A nanobody against an HPF/RaiA family ribosome-associated protein

The target was an HPF/RaiA family ribosome-associated protein from a gammaproteobacterium, or possibly one domain of it. The site was a mostly helical stretch near its N terminus, mixing arginines with polar and hydrophobic side chains. The binder was a nanobody of 112 residues.

Target sequence: MQIHVKVPSPAMARRIEQLTRFYLTGLISETGDVRISLESVHDRLGSLLCRCRVAAVGIVVEETQGDPVLATTRALDRTVRTLRRGRVPGQFRRTL

Starting nanobody: EVQLVESGGGLVQAGGSLRLSCVASGITVSTSFLAWYRQPPGNERDWVATIRGGRTVYADSVKGRFTVSRDNAKNTLYLQMNSLEPEDTATYYCWDFKNDIWGQGTLVTVSS

The two are predicted to dock like this:
């Protein structure tokens, strides 16, 4: 699993990479790519939020939360659930 | 103040076993998100294993040979390494997700 992290700081990048490994190891092939990013967004009241985007094996998931770890955890959790339902057939199974 | 201290490294023959310890202070190991990494001589630091709650995940290169465990009474994380190979030679580190804190590392040398 090749993890590509786009986040504001090196310390956050390490934490996001570890969350990704914890959730997706065993679900993404050794050669599979995972792209994960965090960006700041504002709600309609001007409050600062964090949006996490996960792209893996044809799945794209976004979560927006006030906390970057929570946004990441929720995005990864939804990614895991989607992968386990087999919504991206073939790429994930290590075929045959 | 959070501290992590690795120990238990040394020289071991290929095929042998070794158990590393990571003694923690300032965090509770049983409820922490912790990982083992290793840095082979002259190389980048590589992920080995991660434990969070009741689940442990391993890098493919160590799966089946290495086991992570905890001793809650001693607030210690362990890495049991079996069937060691020369390619396992590295400085081993424990890492705390919450604080982004590393230990100082313990050297493991596997000779043939």
């Amino acid at each position: 699993m090749q993890i590509h992290v786009k986040v504001p700081s090196p310390a956050m990048a390490r934490r996001i990479e570890q969350l990704t490994r914890f959730y997706l190891t065993g679900l993404i092939s050794e050669t599979g790519d995972v792209r994960i990013s965090l960006e700041s967004v504002h709600d309609r009241l001007g409050s600062l939020l964090c949006r996490c985007r996960v792209a893996a094996v044809g799945i794209v998931v976004e979560e927006t939360q006030g906390d970057p770890v929570l946004a990441t955890t929720r995005a990864l959790d939804r990614t895991v659930r989607t992968l386990r339902r087999g919504r991206v057939p073939g790429q994930f199974r290590r075929t045959l | 103040e959070v501290q992590l201290v690795e120990s238990g490294g040394g020289l071991v023959q290929a095929g042998g076993s070794l158990r590393l310890s990571c003694v923690a202070s300032g965090i509770t190991v049983s409820t922490s998100f912790l990982a083992w990494y290793r840095q082979p001589p002259g190389n980048e630091r590589d992920w080995v294993a991660t434990i969070r709650g009741g689940r442990t995940v391993y890098a493919d290169s160590v799966k089946g040979r290495f086991t992570v465990s905890r001793d809650n009474a001693k607030n210690t994380l362990y890495l049991q390494m079996n069937s060691l190979e020369p390619e396992d030679t590295a400085t081993y580190y424990c890492w705390d997700f919450k604080n982004d804190i590393w230990g100082q590392g313990t050297l493991v040398t596997v000779s043939s």

Every structure and every change in binding described here was predicted computationally, and none was measured. Residues are numbered sequentially along each chain, not by an antibody scheme.

In the starting model, the nanobody's CDR2 gathered around target F22, while CDR3 lay against target R14 and R15. Between them, target Q18 met side chains from all three CDRs and the framework. Each candidate carried one swap in the binder and was compared with the parent sequence, meaning the best design up to that point.

In the D100E variant, the binder's predicted hold on the target was much weaker. D100, in CDR3, had formed a salt bridge with target R14 and rested against target A11. With glutamate there, the complex could not be modelled reliably. The charge was the same, so the extra methylene may have put the carboxylate out of register with the arginine. D100 stayed.

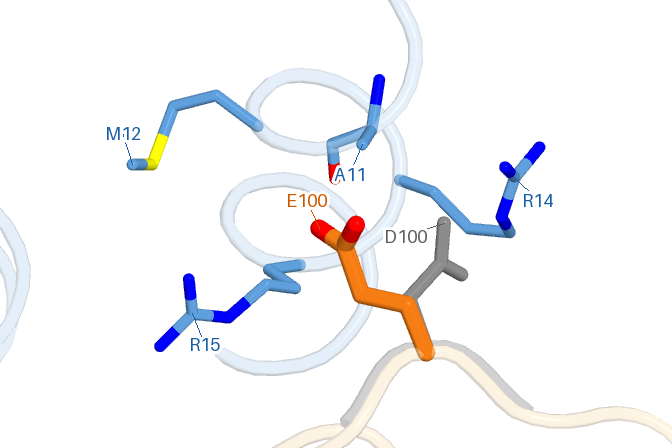
D100E laid onto the parent's pose near target A11, R14 and R15, with the old side chain gray, the new one orange and target residues blue. Here and below, any dashes link polar atoms that lie close in one sampled model; a bond that most other predictions lack is treated as absent in the text.

For F97I, computed affinity was far lower than the parent's. The ring of F97, also in CDR3, had lain against target R15, L19 and V69, while its backbone hydrogen-bonded to R15. The variant had no dependable placement on the target. Isoleucine is hydrophobic too, but shorter and branched near the backbone, and it probably could not cover the same surface. The swap was dropped.

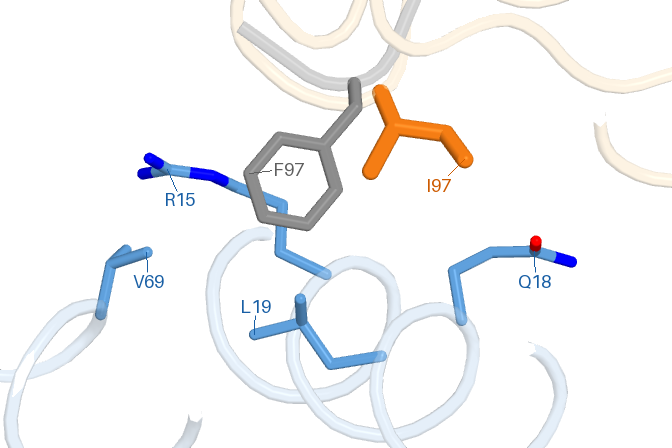
F97I laid onto the parent's pose, with target R15, Q18, L19 and V69.

With T50S, predicted recognition of the target improved. This CDR2 position hydrogen-bonded to target Q18 and touched target F22 both before and after, while binder R52 lost a hydrogen bond to target Y23. The contacts do not explain the gain, although shedding a methyl group while keeping the hydroxyl may have eased a tight spot. T50S became part of the parent sequence.

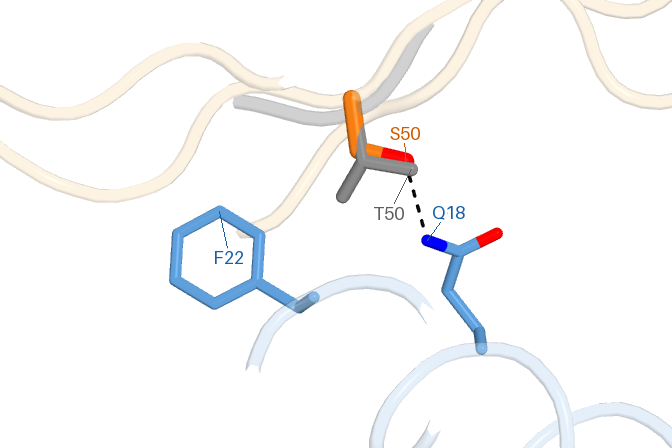
T50S beside target Q18 and F22.

F33G left modelled affinity greatly diminished. From CDR1, F33 had contacted target Q18, L19 and F22 in the middle of the site, and without it no convincing complex emerged. Glycine removes the whole side chain and loosens the backbone, so a cavity, a floppier loop or both could have been responsible. F33 was kept.

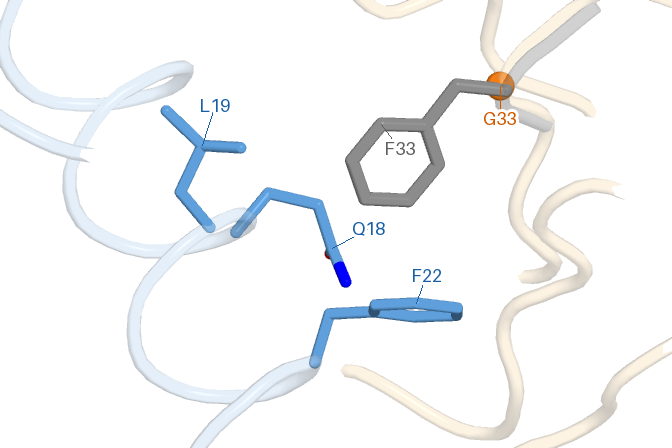
F33G laid onto the parent's pose, facing target Q18, L19 and F22.

For R52W, binding was predicted to improve. In the parent, this CDR2 arginine touched only target F22. Tryptophan kept that contact and also reached target L19. A broad indole is a natural partner for neighbouring leucine and phenylalanine side chains, and the wider hydrophobic cover probably accounted for the gain. R52W was carried forward alongside T50S.

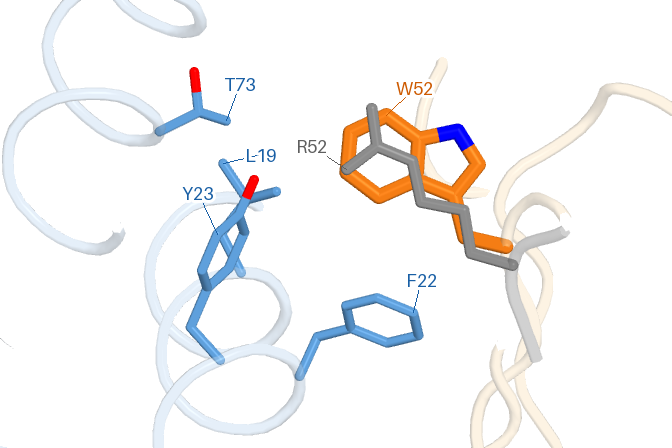
R52W with target L19, F22, Y23 and T73.

Introduced into that parent, R55L severely compromised the expected affinity. R55, in CDR2, lay against target F22, and in the starting model it had also hydrogen-bonded to that residue's backbone. The leucine variant could not be placed with any certainty. Hydrophobic character was evidently not enough here, perhaps because the position needed a long side chain with a polar, positively charged tip. The arginine remained.

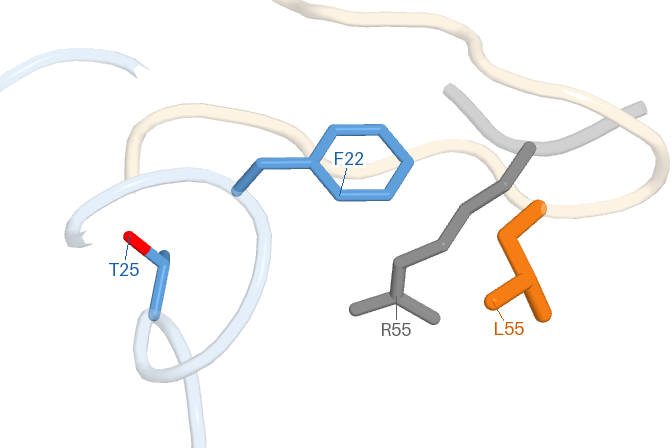
R55L near target F22 and T25.

In the V57L variant, the modelled grip on the target was stronger. Valine at this CDR2 position had touched target F22 and T25, and the longer leucine extended to target R21 as well, plausibly using the aliphatic stem of that arginine. The rest of the interface shifted too: binder Y37 gained contact with target R14, while binder F33 lost target L19 and binder F97 lost target V69. The benefit may therefore have included some reseating of the nanobody. V57L joined T50S and R52W in the parent sequence.

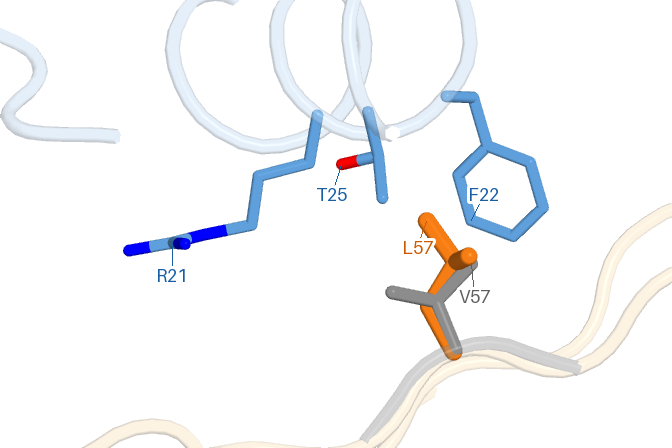
V57L with target R21, F22 and T25, the earlier binder laid onto the new pose.

For K98R, predicted affinity was similar to the parent's. Lysine and arginine at this CDR3 position each only grazed target R15. Exchanging one long cation for another at the fringe of the interface would be expected to matter little, and the parent kept its lysine.

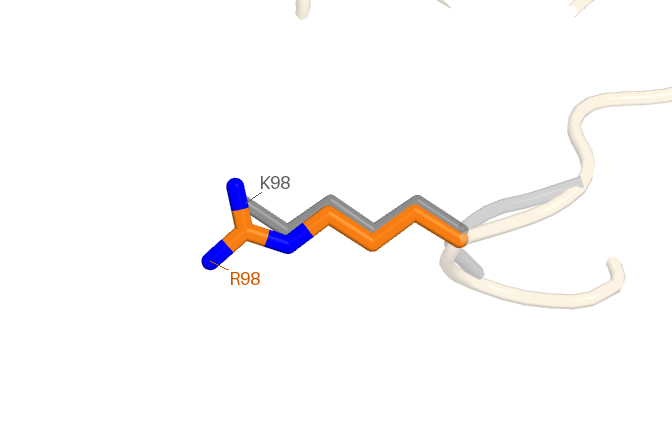
K98R, with no target residue close enough to be drawn.

With R55K, computed recognition was about equal to that of the parent. By this stage R55 hydrogen-bonded to the target backbone at F22 and T25 and also leaned on F22. Lysine preserved the F22 interactions and gave up the bond to T25 at no clear cost. Set beside the leucine result, this suggested that a long, positively charged hydrogen-bond donor mattered more than the guanidinium group itself. With nothing gained, R55 stayed.

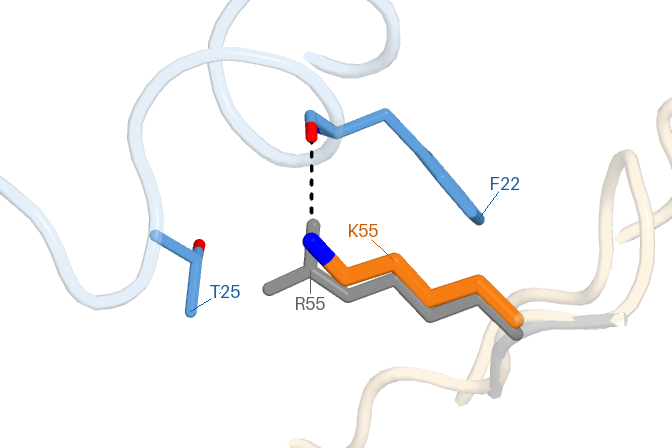
R55K beside target F22 and T25.

W95Q diminished the predicted affinity. The CDR3 tryptophan had spread across target R14, R15 and Q18, whereas glutamine offered just a hydrogen bond to Q18. Its neighbours in the binder adjusted: F33 regained target L19, F97 reached target Q18, and the K98 backbone bonded to target R15. However, binder Y37 lost target R14, S50 lost its bond to Q18, and W52 lost L19. The new polar contacts apparently did not repay the loss of a large flat surface against the arginines, and the swap was not adopted.

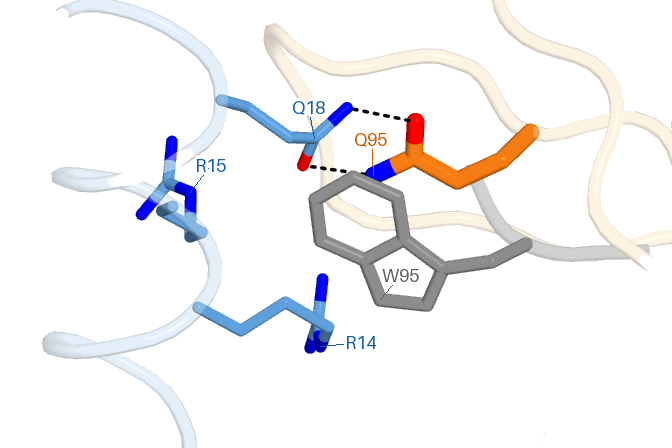
W95Q with target R14, R15 and Q18.

For W52Y, binding was expected to deteriorate sharply. Tyrosine still met target F22 but no longer touched target L19, and binder S50 lost its own contact with F22. An aromatic ring alone was thus insufficient, and the greater breadth of the indole seemed to be what bridged L19 and F22. The parent was unchanged.

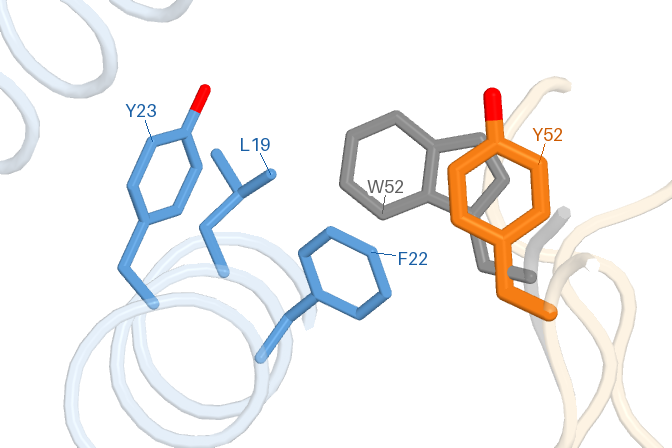
W52Y near target L19, F22 and Y23.

Placed at the same position, W52T gave a badly compromised affinity in the prediction. Where tryptophan had covered target L19 and F22, the threonine variant yielded no trustworthy complex. So short a side chain presumably left much of that hydrophobic patch bare, and it was not taken up.

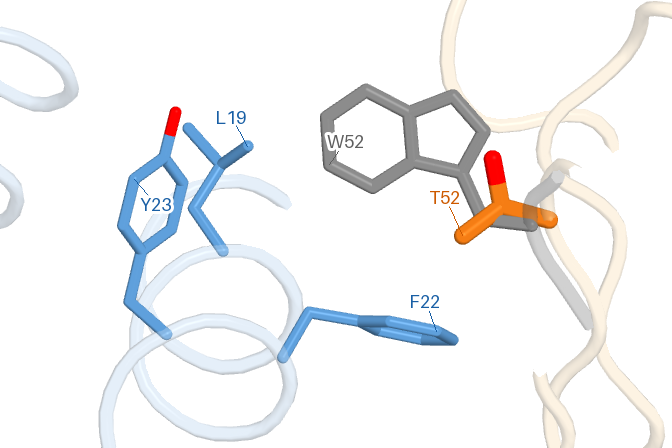
W52T laid onto the parent's pose, with target L19, F22 and Y23.

In the S50W variant, the computed hold on the target was far weaker. Serine had sat against target F22 and hydrogen-bonded to target Q18, and with tryptophan no credible binding arrangement was found. The swap removed the hydroxyl and probably overfilled the space, consistent with the earlier preference for serine over threonine. S50 was retained.

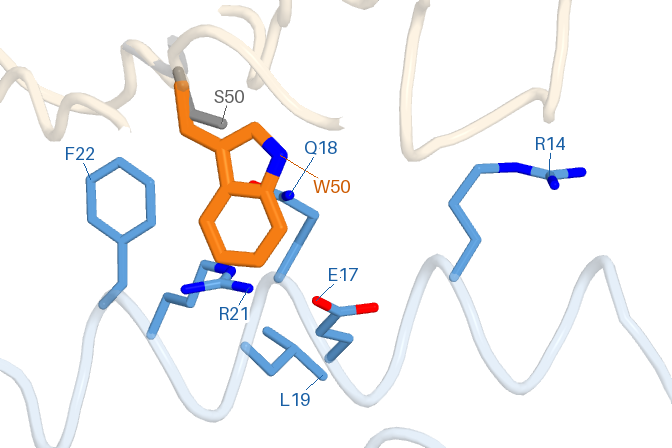
S50W laid onto the parent's pose, among target R14, E17, Q18, L19, R21 and F22.

For D100T, modelled affinity was much lower than the parent's. The aspartate no longer touched target A11 in this parent, but it still formed the salt bridge with target R14. The threonine variant had no well-defined position on the target. A neutral hydroxyl cannot supply that charge pairing, which was the likely reason, and the swap was discarded.

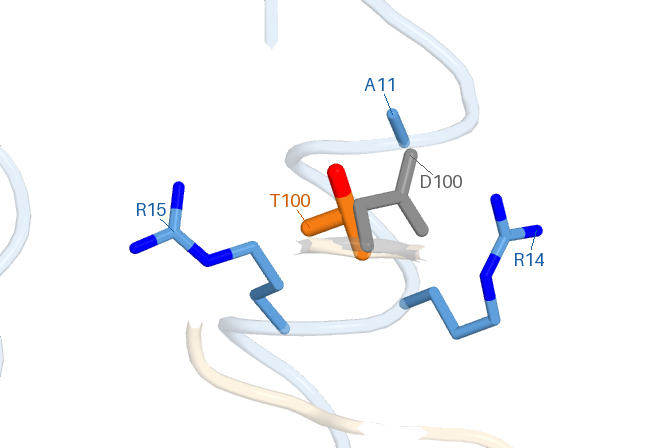
D100T laid onto the parent's pose, near target A11, R14 and R15.

With D100N, predicted recognition was far poorer than in the parent, and again the complex was too uncertain to read contacts from. Asparagine is nearly the same shape as aspartate but cannot form the salt bridge with target R14, so this comparison pointed more directly to charge. Together with the glutamate and threonine results, it implied that the position needed both a negative charge and a short reach. D100 stayed in place.

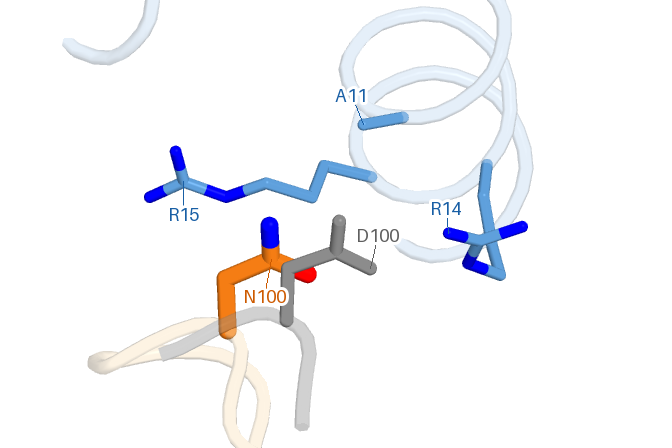
D100N with target A11, R14 and R15.

W95S greatly reduced the expected affinity. The tryptophan's contacts with target R14, R15 and Q18 gave way to a model with no settled binding mode. Serine fared worse than glutamine had, plausibly because it is smaller still and would neither fill the space nor easily reach Q18. The parent kept W95.

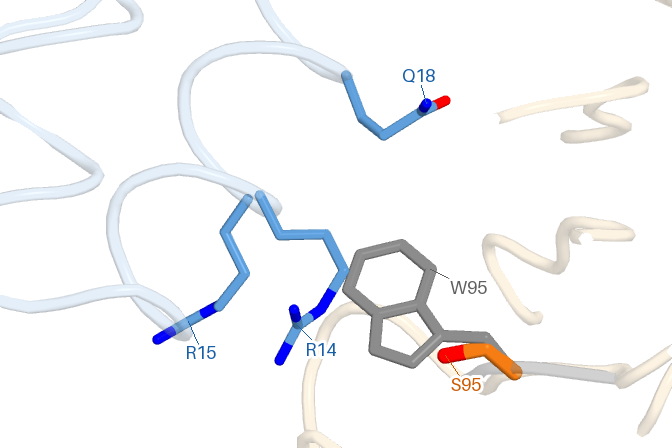
W95S laid onto the parent's pose, facing target R14, R15 and Q18.

For W52K, binding was predicted to fall off steeply. Lysine touched target F22 but missed target L19, just as arginine and tyrosine had. It also put a positive charge beside a hydrophobic patch on an arginine-rich helix, which may have added to the penalty. Of the residues tried here, only tryptophan was seen to span L19 and F22, and it was retained.

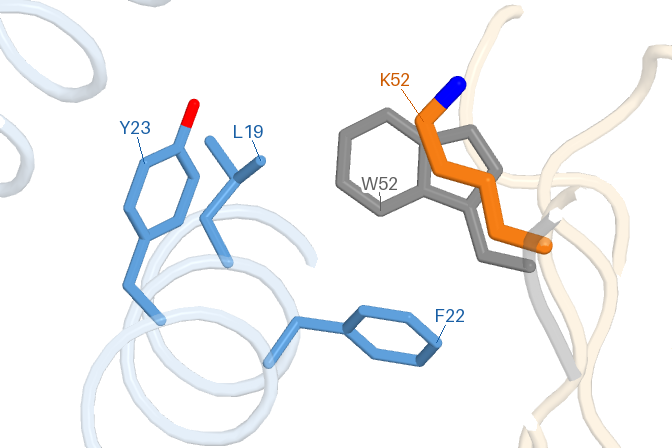
W52K near target L19, F22 and Y23.

The best design overall was T50S/R52W/V57L, with all of its swaps in CDR2. Its predicted binding was far better than that of the starting nanobody, and its interface was modelled with confidence.

Final nanobody: EVQLVESGGGLVQAGGSLRLSCVASGITVSTSFLAWYRQPPGNERDWVASIWGGRTLYADSVKGRFTVSRDNAKNTLYLQMNSLEPEDTATYYCWDFKNDIWGQGTLVTVSS

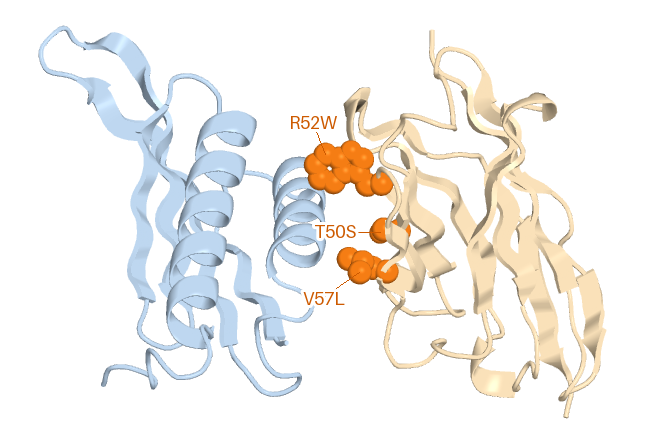
The whole final complex, with the target pale blue, the binder pale orange and the side chains changed by T50S/R52W/V57L as orange spheres.

For this target, the predictions favored broad hydrophobic cover of L19 and F22. On the binder, that meant tryptophan at 52 to span both, phenylalanine at 33 against target Q18 and F22, and leucine at 57 to reach across target R21, F22 and T25. Position 50 did best as a small serine that could hydrogen-bond to target Q18. Position 55 suited arginine or lysine, either of which could donate a hydrogen bond to the target backbone at F22.

Around target R14 and R15, the predictions favored large aromatics, W95 and F97, together with aspartate at binder position 100 to pair with R14. Framework residues Y37, W47 and W102 also contacted the target but were never varied, and peripheral position 98 accepted lysine or arginine. The changes to avoid, by these models, were shrinking the interface aromatics, adding bulk at 50, putting leucine at 55, and altering either the charge or the length of D100.